Designing a nanobody against an archaeal AsnC/Lrp ligand binding domain

How does a binder grip a surface that water already solvates well? The site here, a helix beside a stretch of strand, was rich in carboxylates and amides, groups that are costly to bury unless they find new partners. It belonged to an archaeal protein containing the ligand binding domain of the AsnC/Lrp transcription regulators.

The target sequence: MPTAYFLLNVAINHEVEVIDKVKQILTQQQSIDFEIQGVYGVYDIIIKITADSDDNIRHLALDKIKSIINIQSAITMMVNDN

The starting nanobody: QVQLVESGGGSVQAGGSLRLSCVASGDVDSIGTVGWFRQAPGKEREGVAALFLYSGSTYYADSVKGRFTVSLDNAKNTVYLQMNSLKPEDTALYYCAAEDRYYYSSRGGKGYDYWGQGTQVTVSA

Folding the sequences together gives this model.
């Protein structure tokens, strides 16, 4: 099953706010499993998404997550299954 | 560490109501989500309701929508589960659980680090 990791940097002191908004968005999506973790380091939040197709990952999750206020940058890494 | 204690379980007739309480203590500021779960004999544990503490948003399983309501009394660090119109199928051991504010998983129960001991709810026909 297609899997991707989203790596987010967010505005200072908005990590919990952004995590909560990601929860709200992704729980509304069909055919998606996800995991969210706040982290220290180069990025602030890591999101793992597993879906039934690459298109679902790209269109639904990326378009909606990227529009969240207080995200400063976002990188998508698709899992290499082979 | 977070400690959770449930109370309010008991026996009622079908159509009755109960209110469960989940009192949190310890490092309560670290909690991002409180969930209610139940396990009936011979069945897997299932998520019943959740409260996302930052936004105040709620989630309910389809089997309890319209009958159960989750709420928070922030001053008492207590989350309530109001259960109305109870059915025999609601008979189960009910647990509250807490998840860290920096973590979430779409799999029910995964990522919940703190669990109460459970309180029994029995609904007779």
């Amino acid at each position: 099953m297609p899997t991707a990791y989203f790596l987010l940097n967010v505005a200072i002191n908005h990590e919990v706010e952004v995590i909560d908004k990601v929860k709200q968005i992704l729980t509304q999506q069909q055919s998606i499993d996800f995991e969210i973790q706040g982290v220290y380091g180069v990025y602030d939040i890591i999101i793992k998404i597993t879906a039934d197709s690459d298109d679902n990952i790209r269109h639904l999750a990326l378009d909606k997550i990227k529009s969240i206020i207080n995200i400063q940058s976002a990188i998508t890494m698709m899992v290499n299954d082979n | 560490q977070v400690q959770l204690v449930e109370s309010g379980g008991g026996s009622v007739q079908a159509g009755g109501s109960l209110r469960l309480s989940c009192v949190a203590s310890g490092d309560v500021d670290s909690i991002g989500t409180v969930g209610w779960f139940r396990q009936a004999p011979g069945k897997e544990r299932e998520g019943v309701a959740a409260l996302f503490l930052y936004s105040g948003s709620t989630y309910y399983a389809d089997s309890v929508k319209g009958r159960f309501t989750v709420s928070l009394d922030n001053a008492k660090n207590t989350v309530y589960l109001q259960m109305n119109s109870l059915k025999p199928e609601d008979t189960a051991l009910y647990y509250c659980a807490a998840e860290d504010r920096y973590y979430y998983s779409s799999r029910g129960g995964k990522g919940y680090d703190y669990w109460g001991q459970g309180t029994q709810v029995t609904v007779s026909a």

Every structure was a prediction, and every effect on binding was read from computed interface scores, not measured. Each trial altered the best design so far, called the parent sequence. Numbering ran sequentially along each chain, not by an antibody scheme, and residues belong to the nanobody unless marked as the target's.

Trial 1. The changes were Phe52 to Asn in CDR2, and Tyr104 to Glu and Ser105 to Lys in CDR3, in a parent with no reliable pose. Computed binding went down. The variant could not be placed reliably either, so contacts offered no explanation.

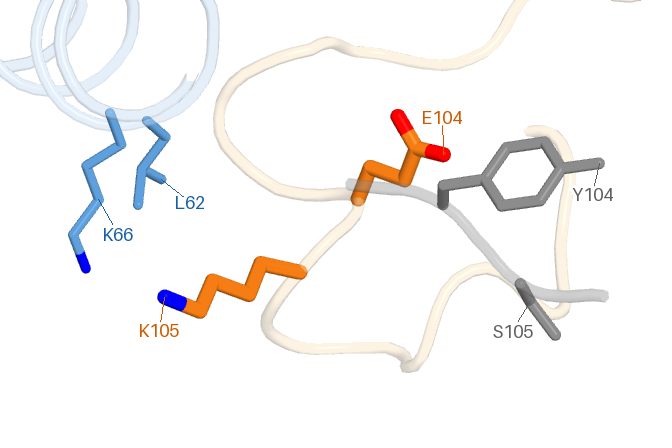
Tyr104 to Glu and Ser105 to Lys near target Leu62 and Lys66, with the old binder laid onto the new pose (old side chains gray, new orange, target blue). In every panel, a dashed line is a polar contact in that particular model; a bond that most other predictions lack is treated as absent in the text.

Trial 2. Ser55 to Asp put a negative charge in CDR2, at a position with no established partner. This was predicted to impair binding. The pose remained uncertain, as did the cause.

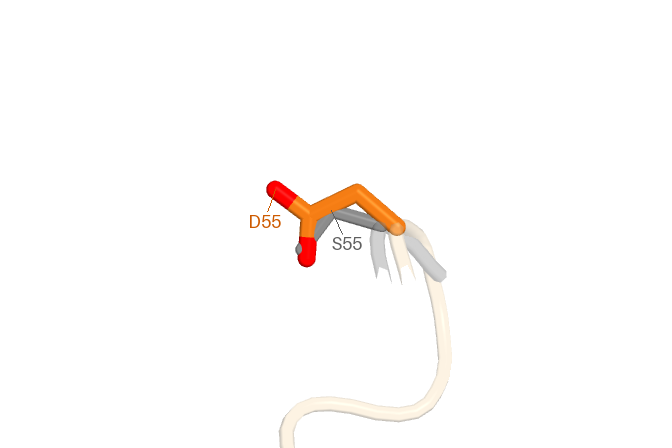
Ser55 to Asp, with the old binder laid onto the new pose and no target residue close enough to draw.

Trial 3. Gly32 to Leu, Ser57 to Gly and Ser105 to Arg altered each CDR of the same unplaced parent. The score hardly moved, no dependable pose emerged, and the parent sequence stayed.

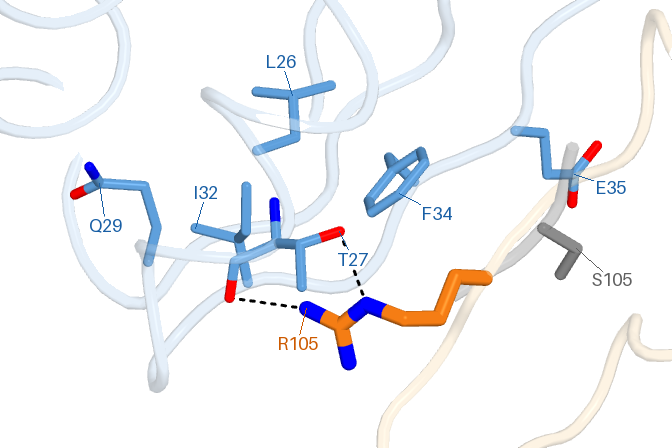
Ser105 to Arg near target Thr27, Phe34 and Glu35.

Trial 4. Glu99 to Asp and Arg101 to Lys trimmed two CDR3 side chains with no known contacts, preserving their charges. The modelled interaction got far stronger, and both changes were carried forward. Asp99 now formed a salt bridge with target Lys23, while Lys101 lay against target Val16. The smaller residues may have let the loop settle against the helix, though neither was tested alone.

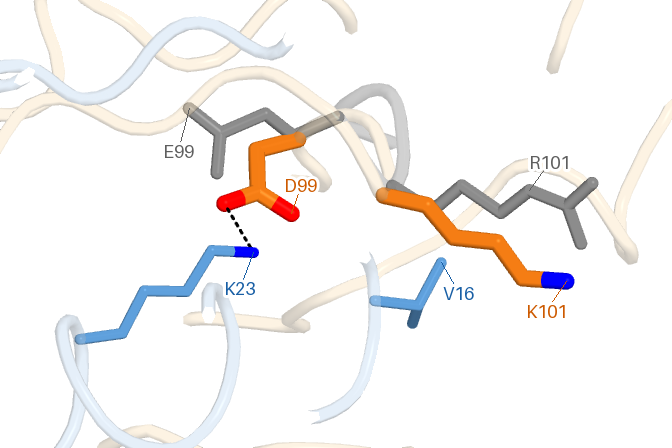
Glu99 to Asp and Arg101 to Lys with target Val16 and Lys23.

Trial 5. Lys101 to Pro came with Tyr103 to Arg. The lysine had touched target Val16; the tyrosine had hydrogen-bonded to target Glu35 and rested on it and Gln37. Computed binding fell sharply. Pro101 still met target Val16, but Arg103 kept only Gln37. Tyr54 also left target Val16, and Tyr102 lost its backbone hydrogen bond to target Gln37, suggesting a wider disturbance.

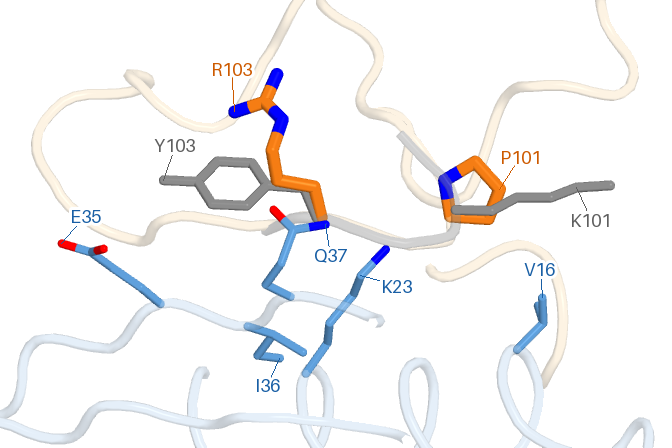
Lys101 to Pro and Tyr103 to Arg near target Val16, Glu35 and Gln37.

Trial 6. Asp99 to Glu, Tyr103 to Arg and Arg107 to Ser replaced, respectively, the partners of target Lys23, of Glu35 and Gln37, and of Asp33. The variant was far inferior by the score. It had no trustworthy pose, and the blame could not be divided.

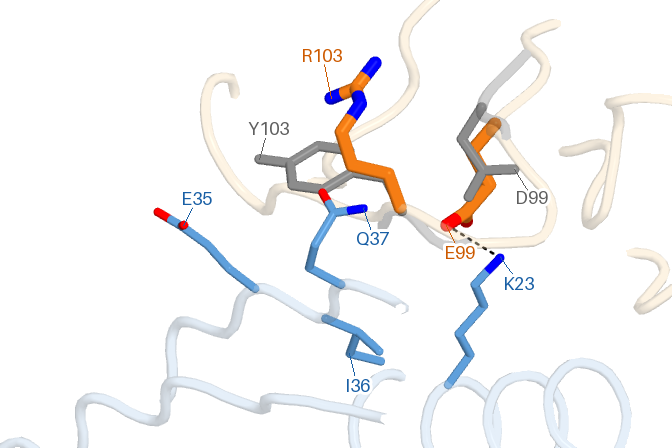
Asp99 to Glu and Tyr103 to Arg near target Lys23, Glu35 and Gln37.

Trial 7. Tyr54 to Thr altered a CDR2 residue that lay on target Val16, Glu17 and Asp20, its backbone hydrogen-bonded to Asp20. The modelled interaction weakened. Threonine kept all these contacts, but perhaps covered the helix less fully than a ring.

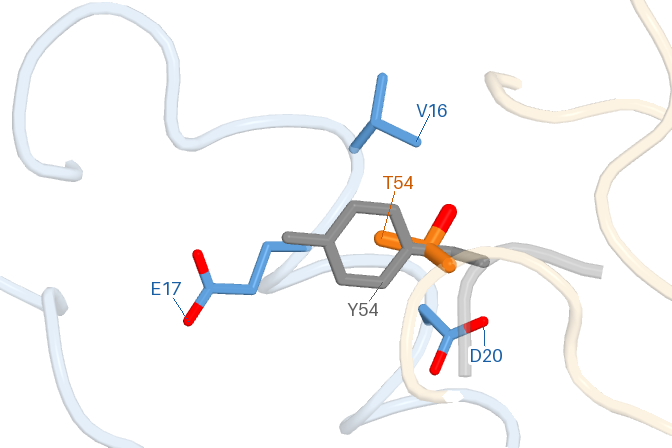
Tyr54 to Thr beside target Val16, Glu17 and Asp20.

Trial 8. Tyr54 to Phe removed only the hydroxyl from the residue on that same patch. Computed binding went up, and Phe54 entered the parent sequence. The contacts were again unchanged. Plausibly the ring supplied the useful packing, while the hydroxyl cost something to strip of water.

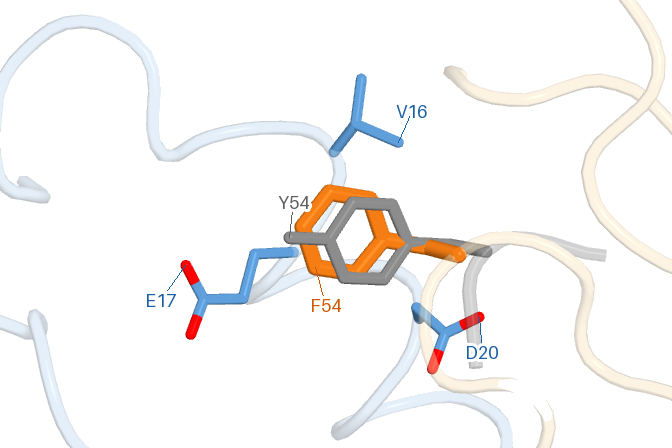
Tyr54 to Phe beside target Val16, Glu17 and Asp20.

Trial 9. Arg107 to Lys exchanged basic residues at a CDR3 position with no persistent contact in this parent. Predicted binding was about level, and the change was not kept. Lys107 reached target Asp33, apparently to little effect.

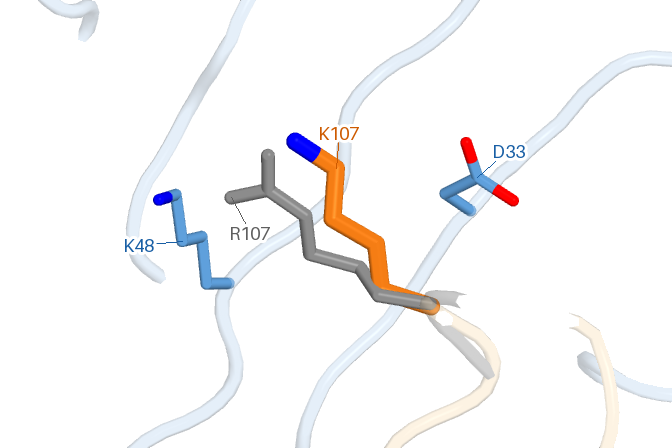
Arg107 to Lys near target Asp33 and Lys48.

Trial 10. Tyr59 to Ile in CDR2 joined Arg107 to Lys and Asp113 to Glu in CDR3; none of the old residues consistently touched the target. The set was predicted to improve binding, and all three were kept. Ile59 met target Gln28, Lys107 grazed target Phe34, and Glu113 found no steady partner. Since Lys107 alone had been neutral, Ile59 seemed the likeliest contributor, though it was never isolated.

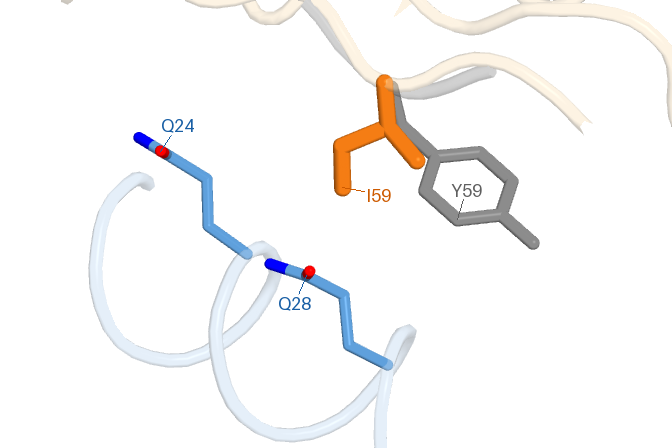
Tyr59 to Ile near target Gln24 and Gln28.

Trial 11. Tyr103 to Met was paired with Ser106 to Tyr. Tyr103 had engaged target Glu35 and Gln37, while Ser106 had hydrogen-bonded to target Asp33 and the Phe34 backbone. The modelled interaction became much weaker. Met103 only brushed target Lys23 and Ile36, and Tyr106 leaned on target Phe34 without the serine's bonds. Tyr102 and Ser105 also lost contacts, as if the loop had loosened from the strand.

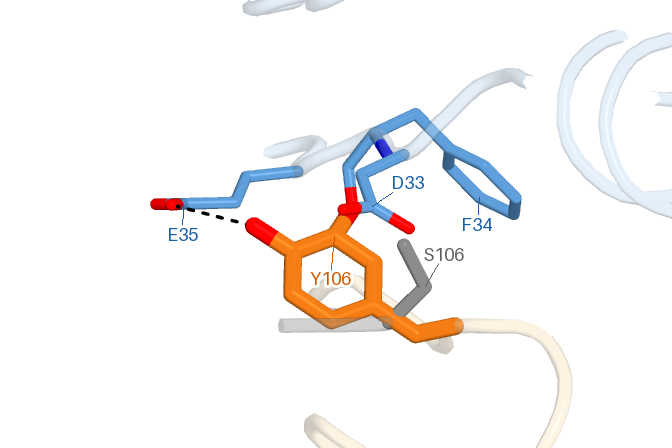
Ser106 to Tyr beside target Asp33, Phe34 and Glu35.

Trial 12. Tyr103 to Arg, now alone, replaced the ring lying over target Glu35 and Gln37. It was inferior by the score. Arg103 merely skimmed target Lys23, Ile36 and Gln37. Tyr104 gained packing against target Ile36, but Tyr102 lost its bond to target Gln37 and Ser105 left target Glu35. A positive charge near that glutamate was apparently no substitute for tyrosine's shape and hydrogen bond.

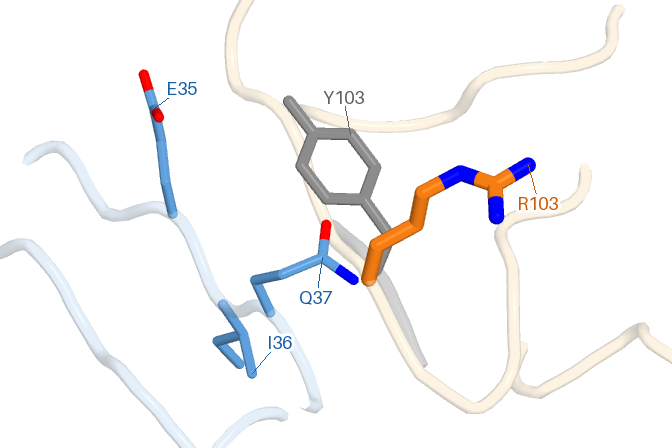
Tyr103 to Arg beside target Glu35, Ile36 and Gln37.

Trial 13. Tyr104 to Phe took the hydroxyl from a residue that touched target Lys23 and Phe34 and paired with the backbone of target Ile36. Computed binding dropped steeply, and the pose became unreliable. A polar tip may have mattered, but the contacts showed no hydroxyl bond to explain the loss.

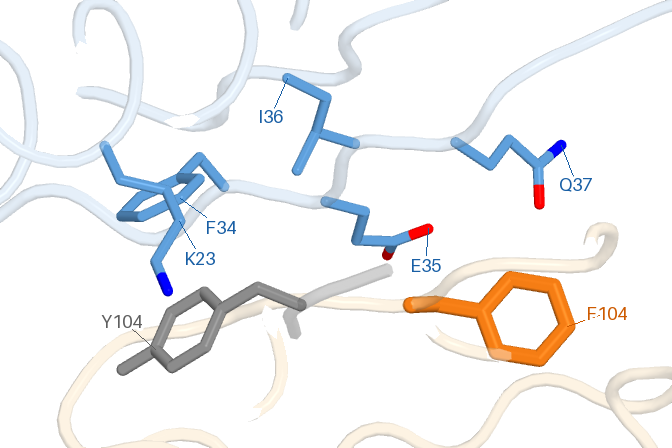
Tyr104 to Phe near target Lys23, Phe34 and Ile36.

Trial 14. Tyr104 to Arg replaced the same neighbor of target Lys23, Phe34 and Ile36 with a flexible cation. The modelled interaction got stronger, and this became the parent sequence. Arg104 preserved the packing on target Phe34 and the backbone pairing, and added a hydrogen bond to target Thr27. Phe52 and Ile59 also reached that threonine, and the Gly108 backbone bonded to target Asp33. Taken with the tyrosine and phenylalanine results, this suggested that reach and a polar end mattered more than a ring.

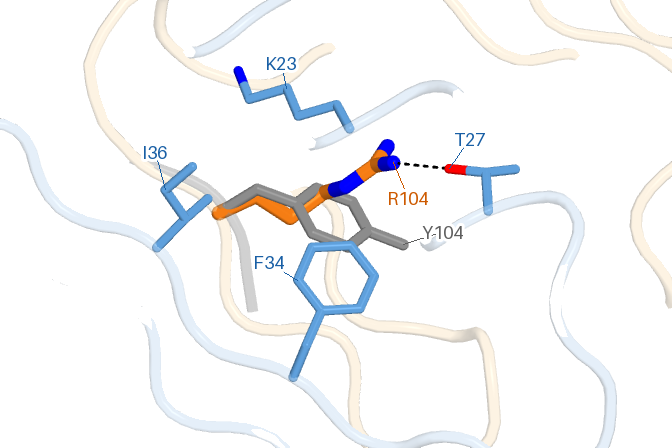
Tyr104 to Arg with target Lys23, Thr27, Phe34 and Ile36.

Trial 15. Ser55 to Arg lengthened a residue that hydrogen-bonded to target Asp20 and Gln24. The change was predicted to impair binding severely. No credible pose remained; arginine probably could not fit where serine had made its short-range bonds.

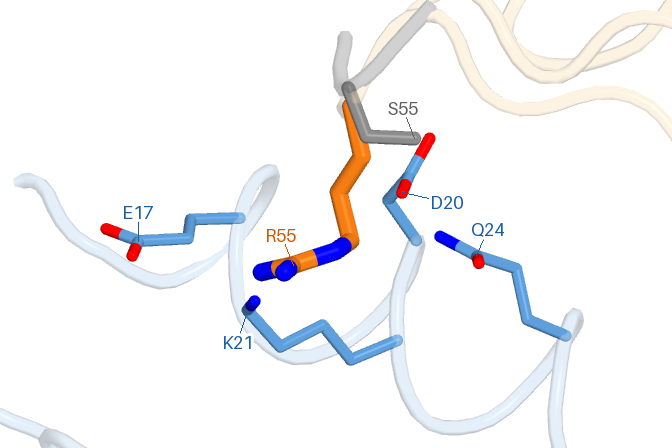
Ser55 to Arg near target Asp20 and Gln24, with the variant laid onto the earlier design's pose.

Trial 16. The changes were Asp100 to Tyr, Lys101 to Val and Tyr103 to Asn. The Asp100 backbone had bonded to target Lys23, Lys101 had touched target Val16, and Tyr103 had engaged target Glu35 and Gln37. Computed binding went far down. The first two contacts survived, but Asn103 bonded to target Gln37 and abandoned Glu35. Tyr102, Arg104 and Ser106 each lost a hydrogen bond. Removing Tyr103 was a plausible cause, though not separable from the other changes.

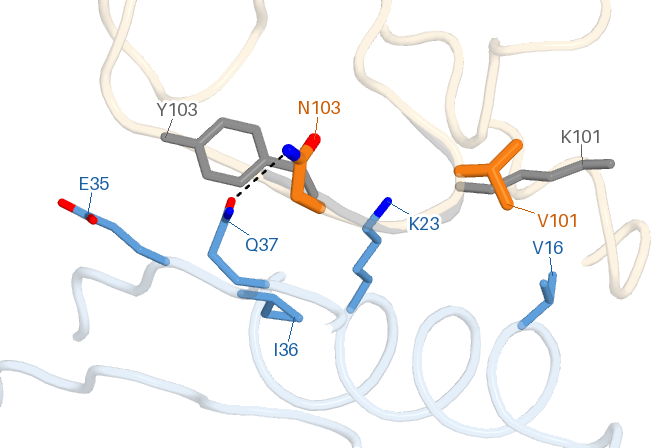
Lys101 to Val and Tyr103 to Asn near target Val16, Glu35 and Gln37.

Trial 17. Ser55 to Phe, Lys101 to Leu and Ser106 to Asn altered the partners of target Asp20 and Gln24, of Val16, and of Phe34. By the score, the variant was inferior. Phe55 traded hydrogen bonds for packing against target Glu17, Asp20 and Lys21, and Leu101 scarcely reached the helix. Asn106 retained the serine's contacts, and Ser57 gained one with target Gln24. The cost therefore probably lay at position 55 or 101.

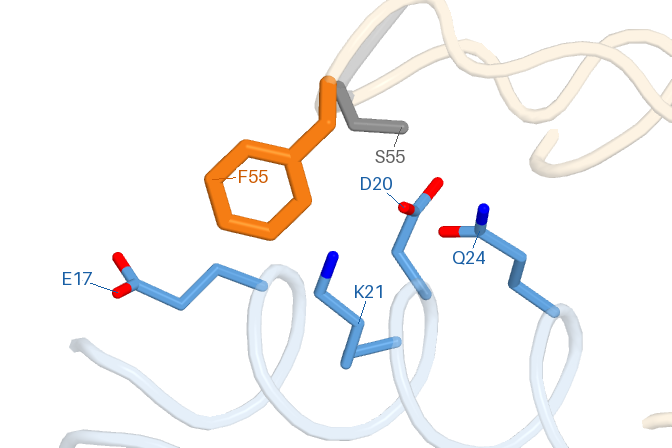
Ser55 to Phe beside target Glu17, Asp20, Lys21 and Gln24.

Trial 18. Ser105 to Tyr enlarged a residue resting on target Glu35. Computed binding was essentially unchanged, so serine stayed. Tyrosine made the same contact, and its ring seemed to add nothing.

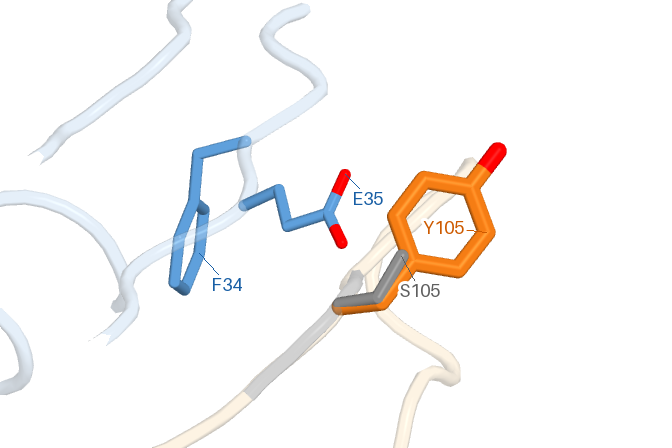
Ser105 to Tyr beside target Phe34 and Glu35.

The best design came from trial 14 and carried Phe54, Ile59, Asp99, Lys101, Arg104, Lys107 and Glu113. It was far superior to the start by the score, with a confidently predicted interface.

Its sequence: QVQLVESGGGSVQAGGSLRLSCVASGDVDSIGTVGWFRQAPGKEREGVAALFLFSGSTIYADSVKGRFTVSLDNAKNTVYLQMNSLKPEDTALYYCAADDKYYRSSKGGKGYEYWGQGTQVTVSA

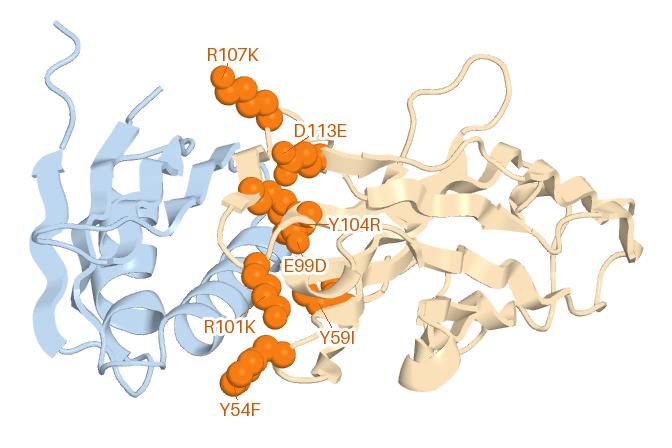
The final complex, with the target pale blue, the nanobody pale orange and side chains that differ from the start as orange spheres.

So what did this target want? Along its strand, the predictions favored a CDR3 whose residues 102, 104 and 106 paired backbone to backbone with target Gly38, Ile36 and Phe34. They preferred tyrosine at 103, over target Glu35 and Gln37, and a long, polar-tipped residue at 104, with arginine reaching target Thr27.

Along the helix, they favored Asp99 at target Lys23 together with Lys101 at target Val16, a plain aromatic ring at 54, and a small hydrogen-bonding serine at 55, with Phe52 and Ile59 packing around target Thr27. Positions 105 and 107 tolerated the single changes tried. The predictions argued against replacing Tyr103, shrinking residue 54 to threonine, enlarging Ser55, or putting phenylalanine at 104, and against assuming that an arginine near a target carboxylate would help.